A tryptophan on a strand of calsequestrin, from perching birds (Passeriformes), marks the site considered here. Around it lie leucines, phenylalanines and a few charged side chains, and facing it is an 86-residue helical minibinder. All structures and binding effects below are model predictions, and experiments might show otherwise.

Target sequence: PDGIHIVAFAEGDDPDGFEFLETLKEVARDKRGDPKFSILWIDPDDFPLLVPSWEDTFDIDLSRPQLGVVNGTDPAGSVWMDMEDEEDLPGPEEVLEWLEEVLEGEFGDDEDEDG

Starting binder: SSSDFSNFADFANAADRLLEAAANGDKDTIEELAKRFTEEQVEAIFEFAIGMVRVYFEDDEEFKEFKKALKKAVKEVKEMIRELRR

Predicted structure:
């Protein structure tokens, strides 16, 4: 579906952000060539004026790595991976499994879901 | 309807066009971007373009070289914006 985007927020200069970015590179390599798994990385430090708007819209904390699947026509209906309070960031297999579930279940059909 | 994320598709499309300009030196693409966007928007488009490719660069040195090339295209767009404004 055209409006669906995988969005990953990670500060490149932060150790956890760097580690998460390395994980995302493995996921991208594993799914190379599959347009459904195109990953948009956003470093919040590069968009300081938009951070408050994104945190409010998505109800997330951008001081920490975040991964979500966003519908461009309904951003409030986005789905975000639960990784807050965890000392361990998800590995590539956890990320892939989560993405496959979300893309298959939440955005798979003619739904007017709220999110 | 068209507020915070309504420009997402426009920025993603523009970022893809900027990537083309950086790869090919296509002056028509530079001019197109310059006619449609402000200098501030071009900076956002640049960051979007970086975000679209970052995870596909495993080697930081390759990424830095790519970023430098993309920044040159950004500079050309911004210079043309300034000329069109006159």
């Amino acid at each position: 579906p055209d409006g669906i985007h995988i969005v990953a927020f990670a500060e490149g200069d932060d150790p956890d952000g760097f580690e998460f970015l390395e994980t995302l590179k493995e996921v991208a390599r594993d799914k190379r060539g599959d347009p459904k798994f195109s990953i948009l990385w956003i470093d919040p430090d590069d968009f300081p004026l938009l951070v408050p708007s994104w945190e409010d819209t998505f109800d997330i904390d951008l001081s920490r790595p975040q991964l979500g699947v966003v519908n461009g026509t309904d951003p409030a209906g986005s789905v975000w991976m639960d990784m807050e309070d965890e000392e361990d960031l998800p590995g590539p297999e956890e990320v892939l499994e989560w993405l496959e579930e979300v893309l298959e279940g939440e955005f798979g059909d003619d739904e007017d879901e709220d999110g | 309807s068209s507020s915070d994320f309504s420009n997402f598709a426009d920025f993603a499309n523009a970022a893809d066009r900027l990537l083309e300009a950086a790869a090919n030196g296509d002056k028509d693409t530079i001019e197109e971007l310059a006619k449609r966007f402000t200098e501030e928007q071009v900076e956002a488009i640049f960051e979007f373009a970086i975000g679209m490719v970052r995870v596909y660069f495993e080697d930081d040195e390759e990424f830095k070289e790519f970023k430098k090339a993309l920044k040159k295209a950004v500079k050309e767009v911004k210079e043309m914006i300034r000329e069109l404004r006159r």

Each design edits the current lead, initially the starting binder, and is compared with it.

## Design 1: position 56

The edit is Y to S at position 56, in helix 3, and predicted affinity is about unchanged. The tyrosine rests against target A28 and hydrogen-bonds to the backbone of target I39. Serine holds neither contact, although binder M52 now meets target L40, which may compensate. The edit is not kept.

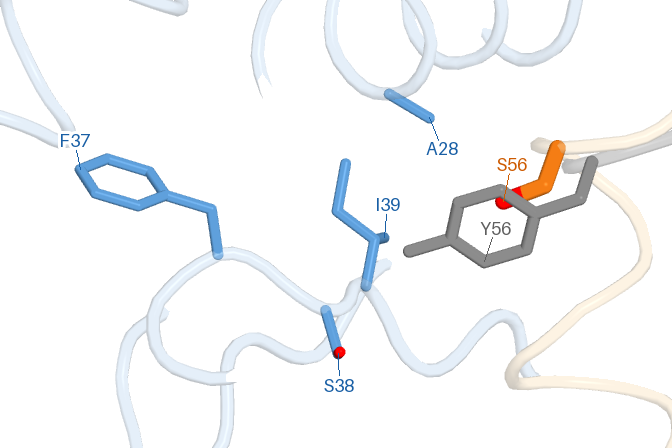
Y to S at position 56 near target A28 and I39, with the old side chain gray, the new one orange and target residues blue. Only one of the repeated predictions is pictured each time, with dashes for its possible hydrogen bonds; a bond that most other predictions lack is treated as absent in the text.

## Design 2: position 56

With Y to H at position 56, the design ties with the current lead. Histidine touches target A28 and S38 without the hydrogen bond, while binder E47 and V55 lose their packing against target D46 and A28, respectively. The hydrogen bond appears dispensable, but Y56 stays.

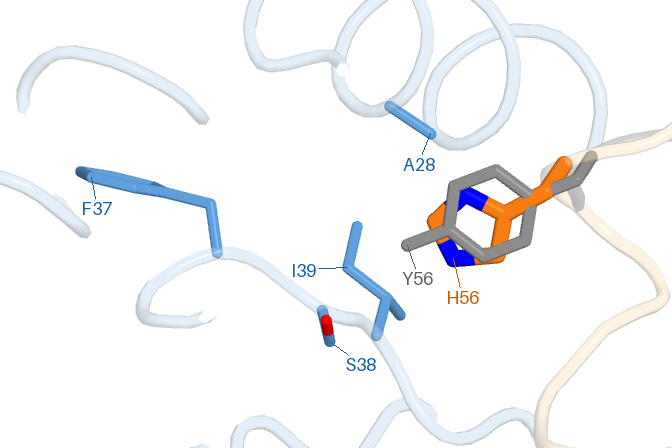
Y to H at position 56, beside target A28, S38 and I39.

## Design 3: positions 52 and 58

Pairing M to V at position 52 with E to D at position 58 makes little difference in silico. Either side chain at 52, in helix 3, only grazes target I39 and L40, and either acid at loop position 58 forms a salt bridge with target R29. New contacts from binder F8 to target W54 and binder F48 to target I42 bring no evident benefit. Neither edit is kept.

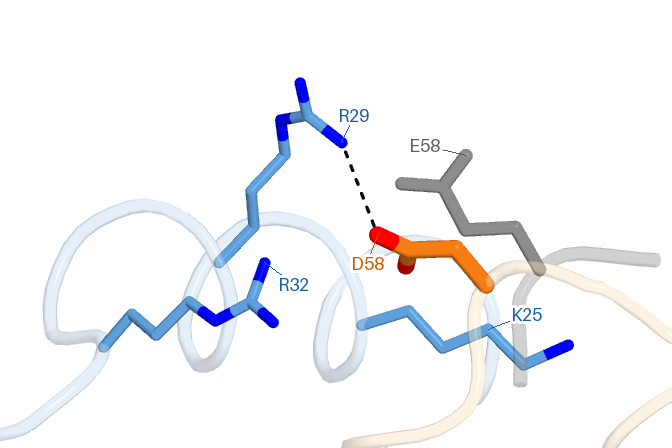
E to D at position 58, with target K25, R29 and R32.

## Design 4: position 5

F to Y at position 5, in helix 1, leaves predicted affinity level. The ring moves from target V70 and P75 to T57 and F58. Binder D4 also settles against target S53, and binder Y56 hydrogen-bonds to the backbone of target F37. The two arrangements seem comparable, and F5 remains.

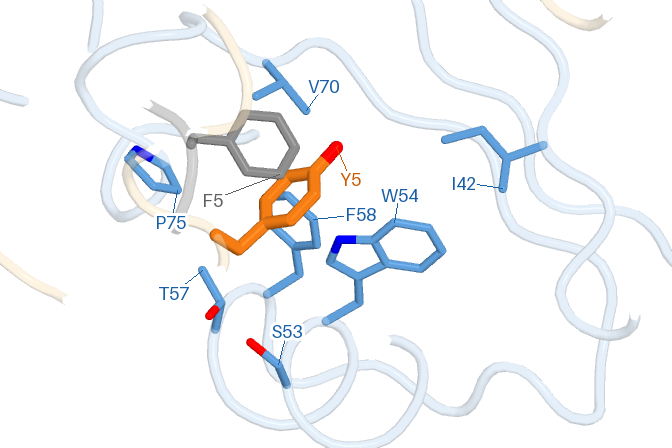
F to Y at position 5, among target T57, F58, V70 and P75.

## Design 5: positions 48 and 57

This design combines F to Y at position 48 with F to G at position 57, and it is far inferior by the score. Binder F48, in helix 3, lies against target L40 and F47, while binder F57, in a loop, brushes target K25. The variant cannot be placed reliably and is dropped. A buried hydroxyl or a looser loop could be responsible, but the edits cannot be separated.

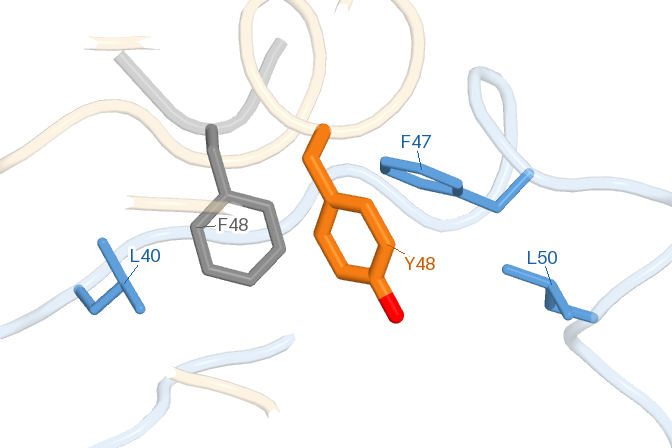
F to Y at position 48, with target L40, F47 and L50.

## Design 6: position 12

A to I at position 12, in helix 1, gives higher predicted affinity. Alanine makes no lasting contact, whereas isoleucine reaches target H5 and L40, and binder F8 gains target W54. The larger hydrophobic side chain probably fills space over the target's strands. This design becomes the current lead.

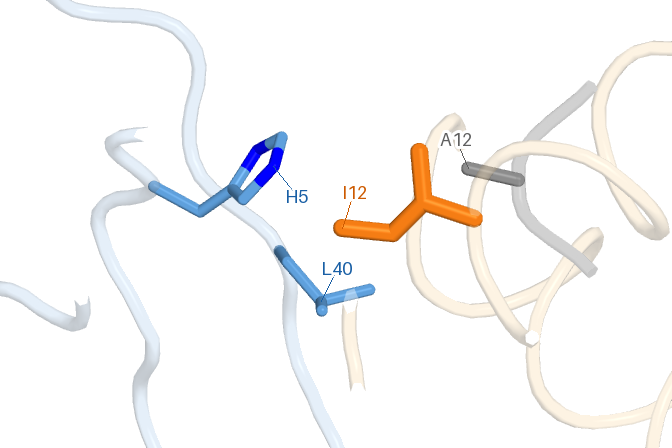
A to I at position 12, beside target H5 and L40.

## Design 7: positions 5 and 6

F to A at position 5 and S to R at position 6 together leave the score about where it was. In the current lead neither helix 1 residue engages the target steadily, and neither replacement does, which may explain the indifference. Both edits are set aside.

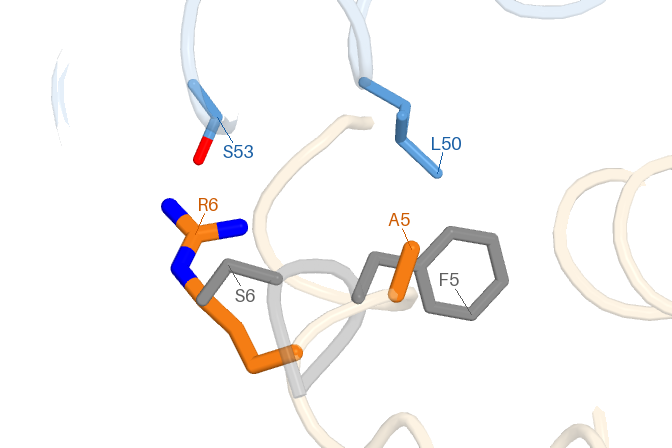
F to A at position 5 and S to R at position 6, with target L50 and S53.

## Design 8: position 54

With R to D at position 54, in helix 3, the design underperforms badly in silico. Arginine lies against target W41, despite the nearby positive charge of target K25. An acid might seem a better match, yet no dependable binding mode emerges. Aspartate is plausibly too short to cover the tryptophan ring, and R54 stays.

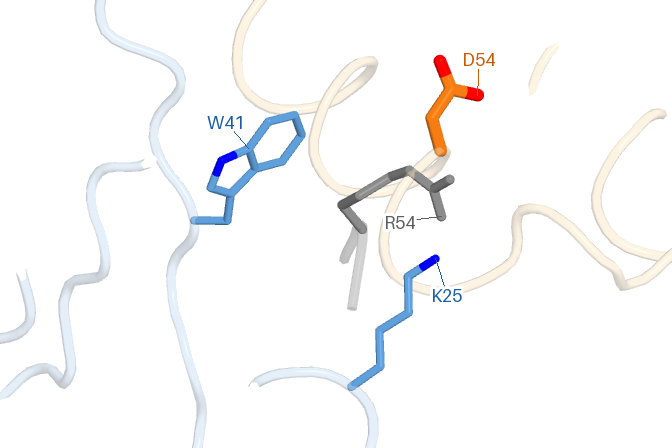
R to D at position 54, overlaid on the current lead's pose, with target K25 and W41.

## Design 9: position 55

V to H at position 55 lowers predicted affinity sharply. This helix 3 valine nestles against L24, K25 and A28 on a target helix. The variant has no trustworthy modelled complex, perhaps because a larger, polar ring cannot fit there. It is discarded.

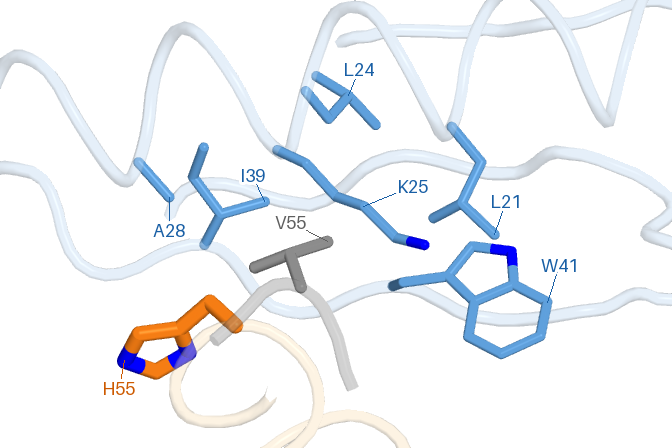
V to H at position 55, overlaid on the current lead's pose, among target L24, K25, A28 and I39.

## Design 10: position 51

The design carrying G to L at position 51 is far inferior by the score. The glycine, in helix 3, makes a backbone-to-backbone hydrogen bond with target W41, which requires a close approach. With leucine the binder's placement is uncertain, probably because the side chain holds the backbones apart. G51 is retained.

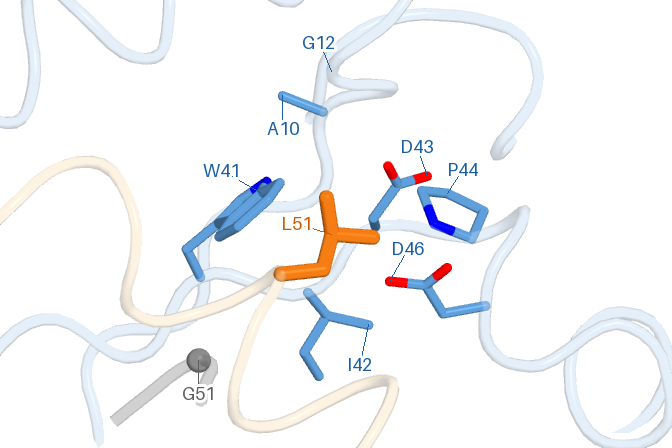
G to L at position 51, overlaid on the current lead's pose, near target W41, I42 and D43.

## Design 11: position 54

For R to Q at position 54, predicted affinity is lower. Glutamine still touches target W41 and removes the like-charge pairing with target K25, so the contacts do not explain the loss. Arginine's long chain and flat, charged tip may suit the ring better than either glutamine or aspartate. The current lead stands.

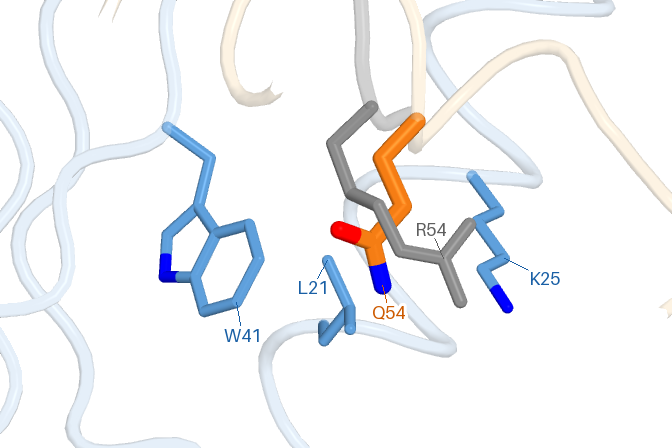
R to Q at position 54, with target L21, K25 and W41.

## Design 12: position 48

F to Q at position 48 underperforms in silico. Where phenylalanine sits firmly on target L40 and F47, glutamine only skims these and I42, and binder F8 loses target V7 and L40. A polar amide seems poorly suited to this oily patch, so F48 stays.

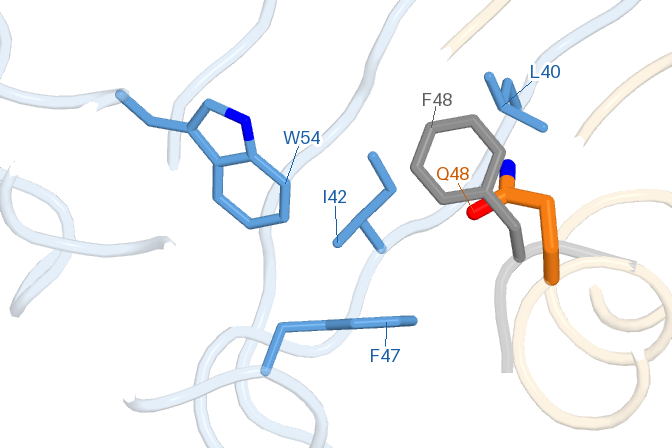
F to Q at position 48, facing target L40, I42 and F47.

## Design 13: position 57

F to H at position 57 has no clear effect on predicted affinity. Both rings make only glancing contact with target K25, suggesting that this loop side chain adds little to the interface. The edit is not carried forward.

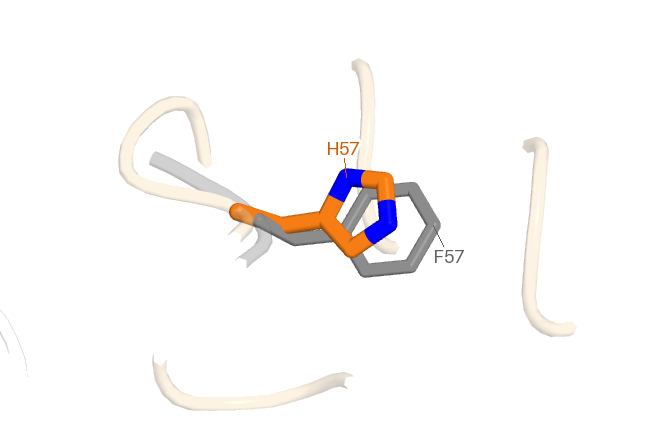
F to H at position 57, with no target residue near enough to be drawn.

## Design 14: position 56

After Y to K at position 56, predicted affinity is much lower. Tyrosine contacts target A28 and the I39 backbone, while the lysine variant finds no reliable placement. Since serine and histidine are tolerated, losing tyrosine is an unlikely cause. Repulsion from target K25 and R29, near A28, is more plausible. Y56 remains.

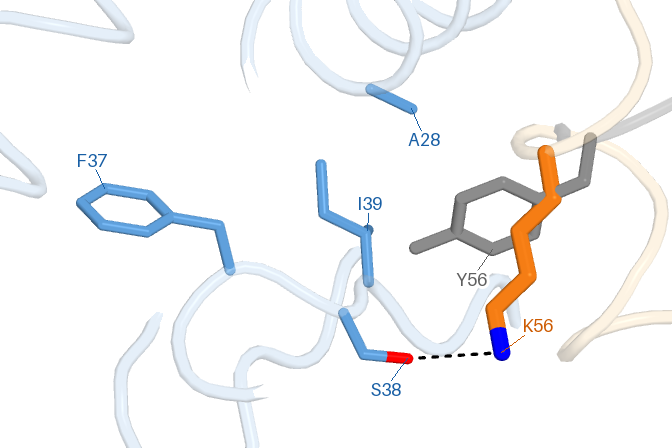
Y to K at position 56, near target A28, F37, S38 and I39.

## Design 15: position 48

F to M at position 48 matches the current lead in silico. Methionine preserves the contacts with target L40 and F47 and adds I42, while binder F5 gains target F58. Set beside the glutamine result, this suggests that hydrophobic bulk matters more than aromaticity here. The current lead is unchanged.

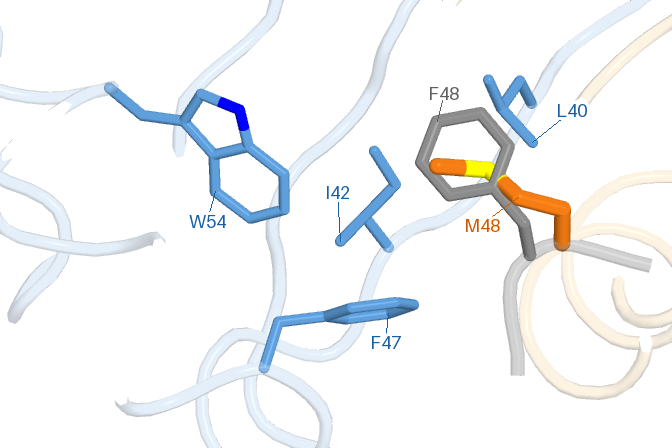
F to M at position 48, facing target L40, I42 and F47.

## Design 16: position 47

With E to Q at position 47, in helix 3, the design is superior by the score. Glutamate lies against target D46 and F47, putting two negative charges together. Glutamine keeps both contacts without the charge, which likely relieves repulsion. Binder F5 also gains target F58, though that contact came without benefit in design 15. Q47 joins I12 in the current lead.

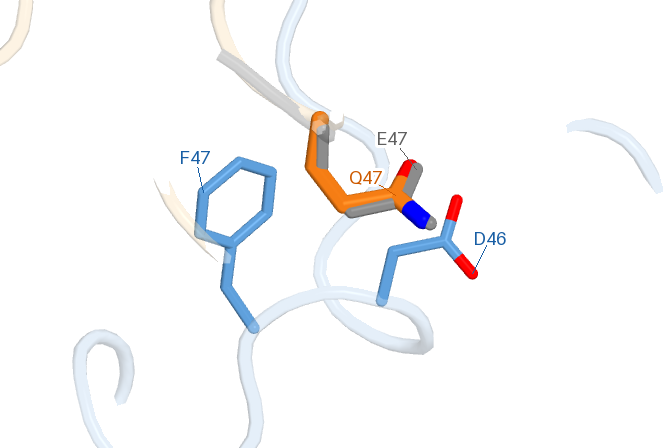
E to Q at position 47, beside target D46 and F47.

## Design 17: positions 2 and 3

S to N at position 2 comes with S to W at position 3, and the pair outperforms the current lead in silico. In this terminal loop, position 2 has no stable contact before or after. Binder S3 touches only target L49, whereas W3 spreads over target F47, L49 and L50 and makes a backbone hydrogen bond to target W54. Binder Q47 loses target D46. The broad new ring is the likelier contributor, but neither edit is tested alone. Both are carried forward.

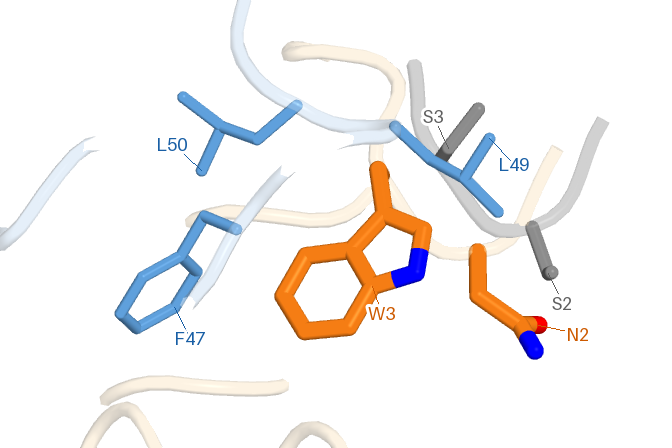
S to W at position 3 and S to N at position 2, with target F47, L49 and L50.

## Design 18: position 51

G to A at position 51 is inferior by the score. The backbone hydrogen bond with target W41 survives and binder M52 gains target L40, but binder F48 loses that leucine and binder V55 loses target I39. Even a methyl group appears to disturb the helix's seating, consistent with the larger loss for leucine at 51. Glycine stays.

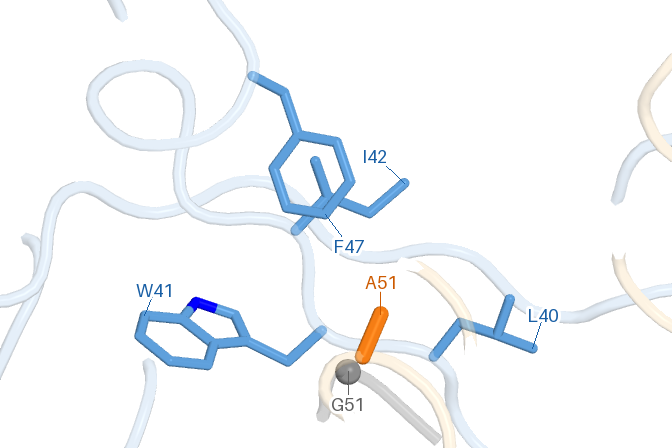
G to A at position 51, near target L40, W41, I42 and F47.

## The resulting binder and its target

The best is design 17, which carries N2, W3, I12 and Q47. Its predicted affinity is far higher than the starting binder's, and its interface is modelled with confidence.

Final sequence: SNWDFSNFADFINAADRLLEAAANGDKDTIEELAKRFTEEQVEAIFQFAIGMVRVYFEDDEEFKEFKKALKKAVKEVKEMIRELRR

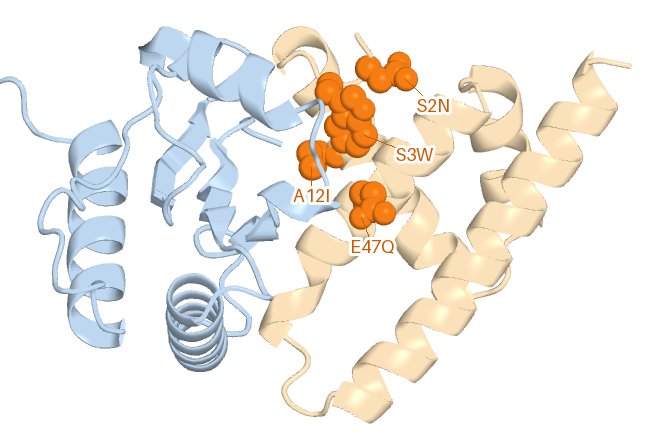
The whole final complex, with the target pale blue, the binder pale orange and side chains that differ from the start as orange spheres.

The predictions favor a binder whose helix 3 sits tightly against target W41. That means glycine at 51 for backbone contact, arginine at 54 over the ring, compact hydrophobic valine at 55, and phenylalanine or methionine at 48. Beside target D46, a neutral amide at 47 is preferred to an acid.

Around this core, they favor wider hydrophobic coverage, with isoleucine at 12 on target H5 and L40 and, probably, tryptophan at 3 on target F47, L49 and L50. Binder F8 adds packing and binder D4 a hydrogen bond, though neither is varied. Binder positions 5, 52, 57 and 58 accept some substitution, as does 56. The changes to avoid are added bulk at 51, histidine at 55, a shorter polar or acidic residue at 54, a polar side chain at 48 and lysine at 56.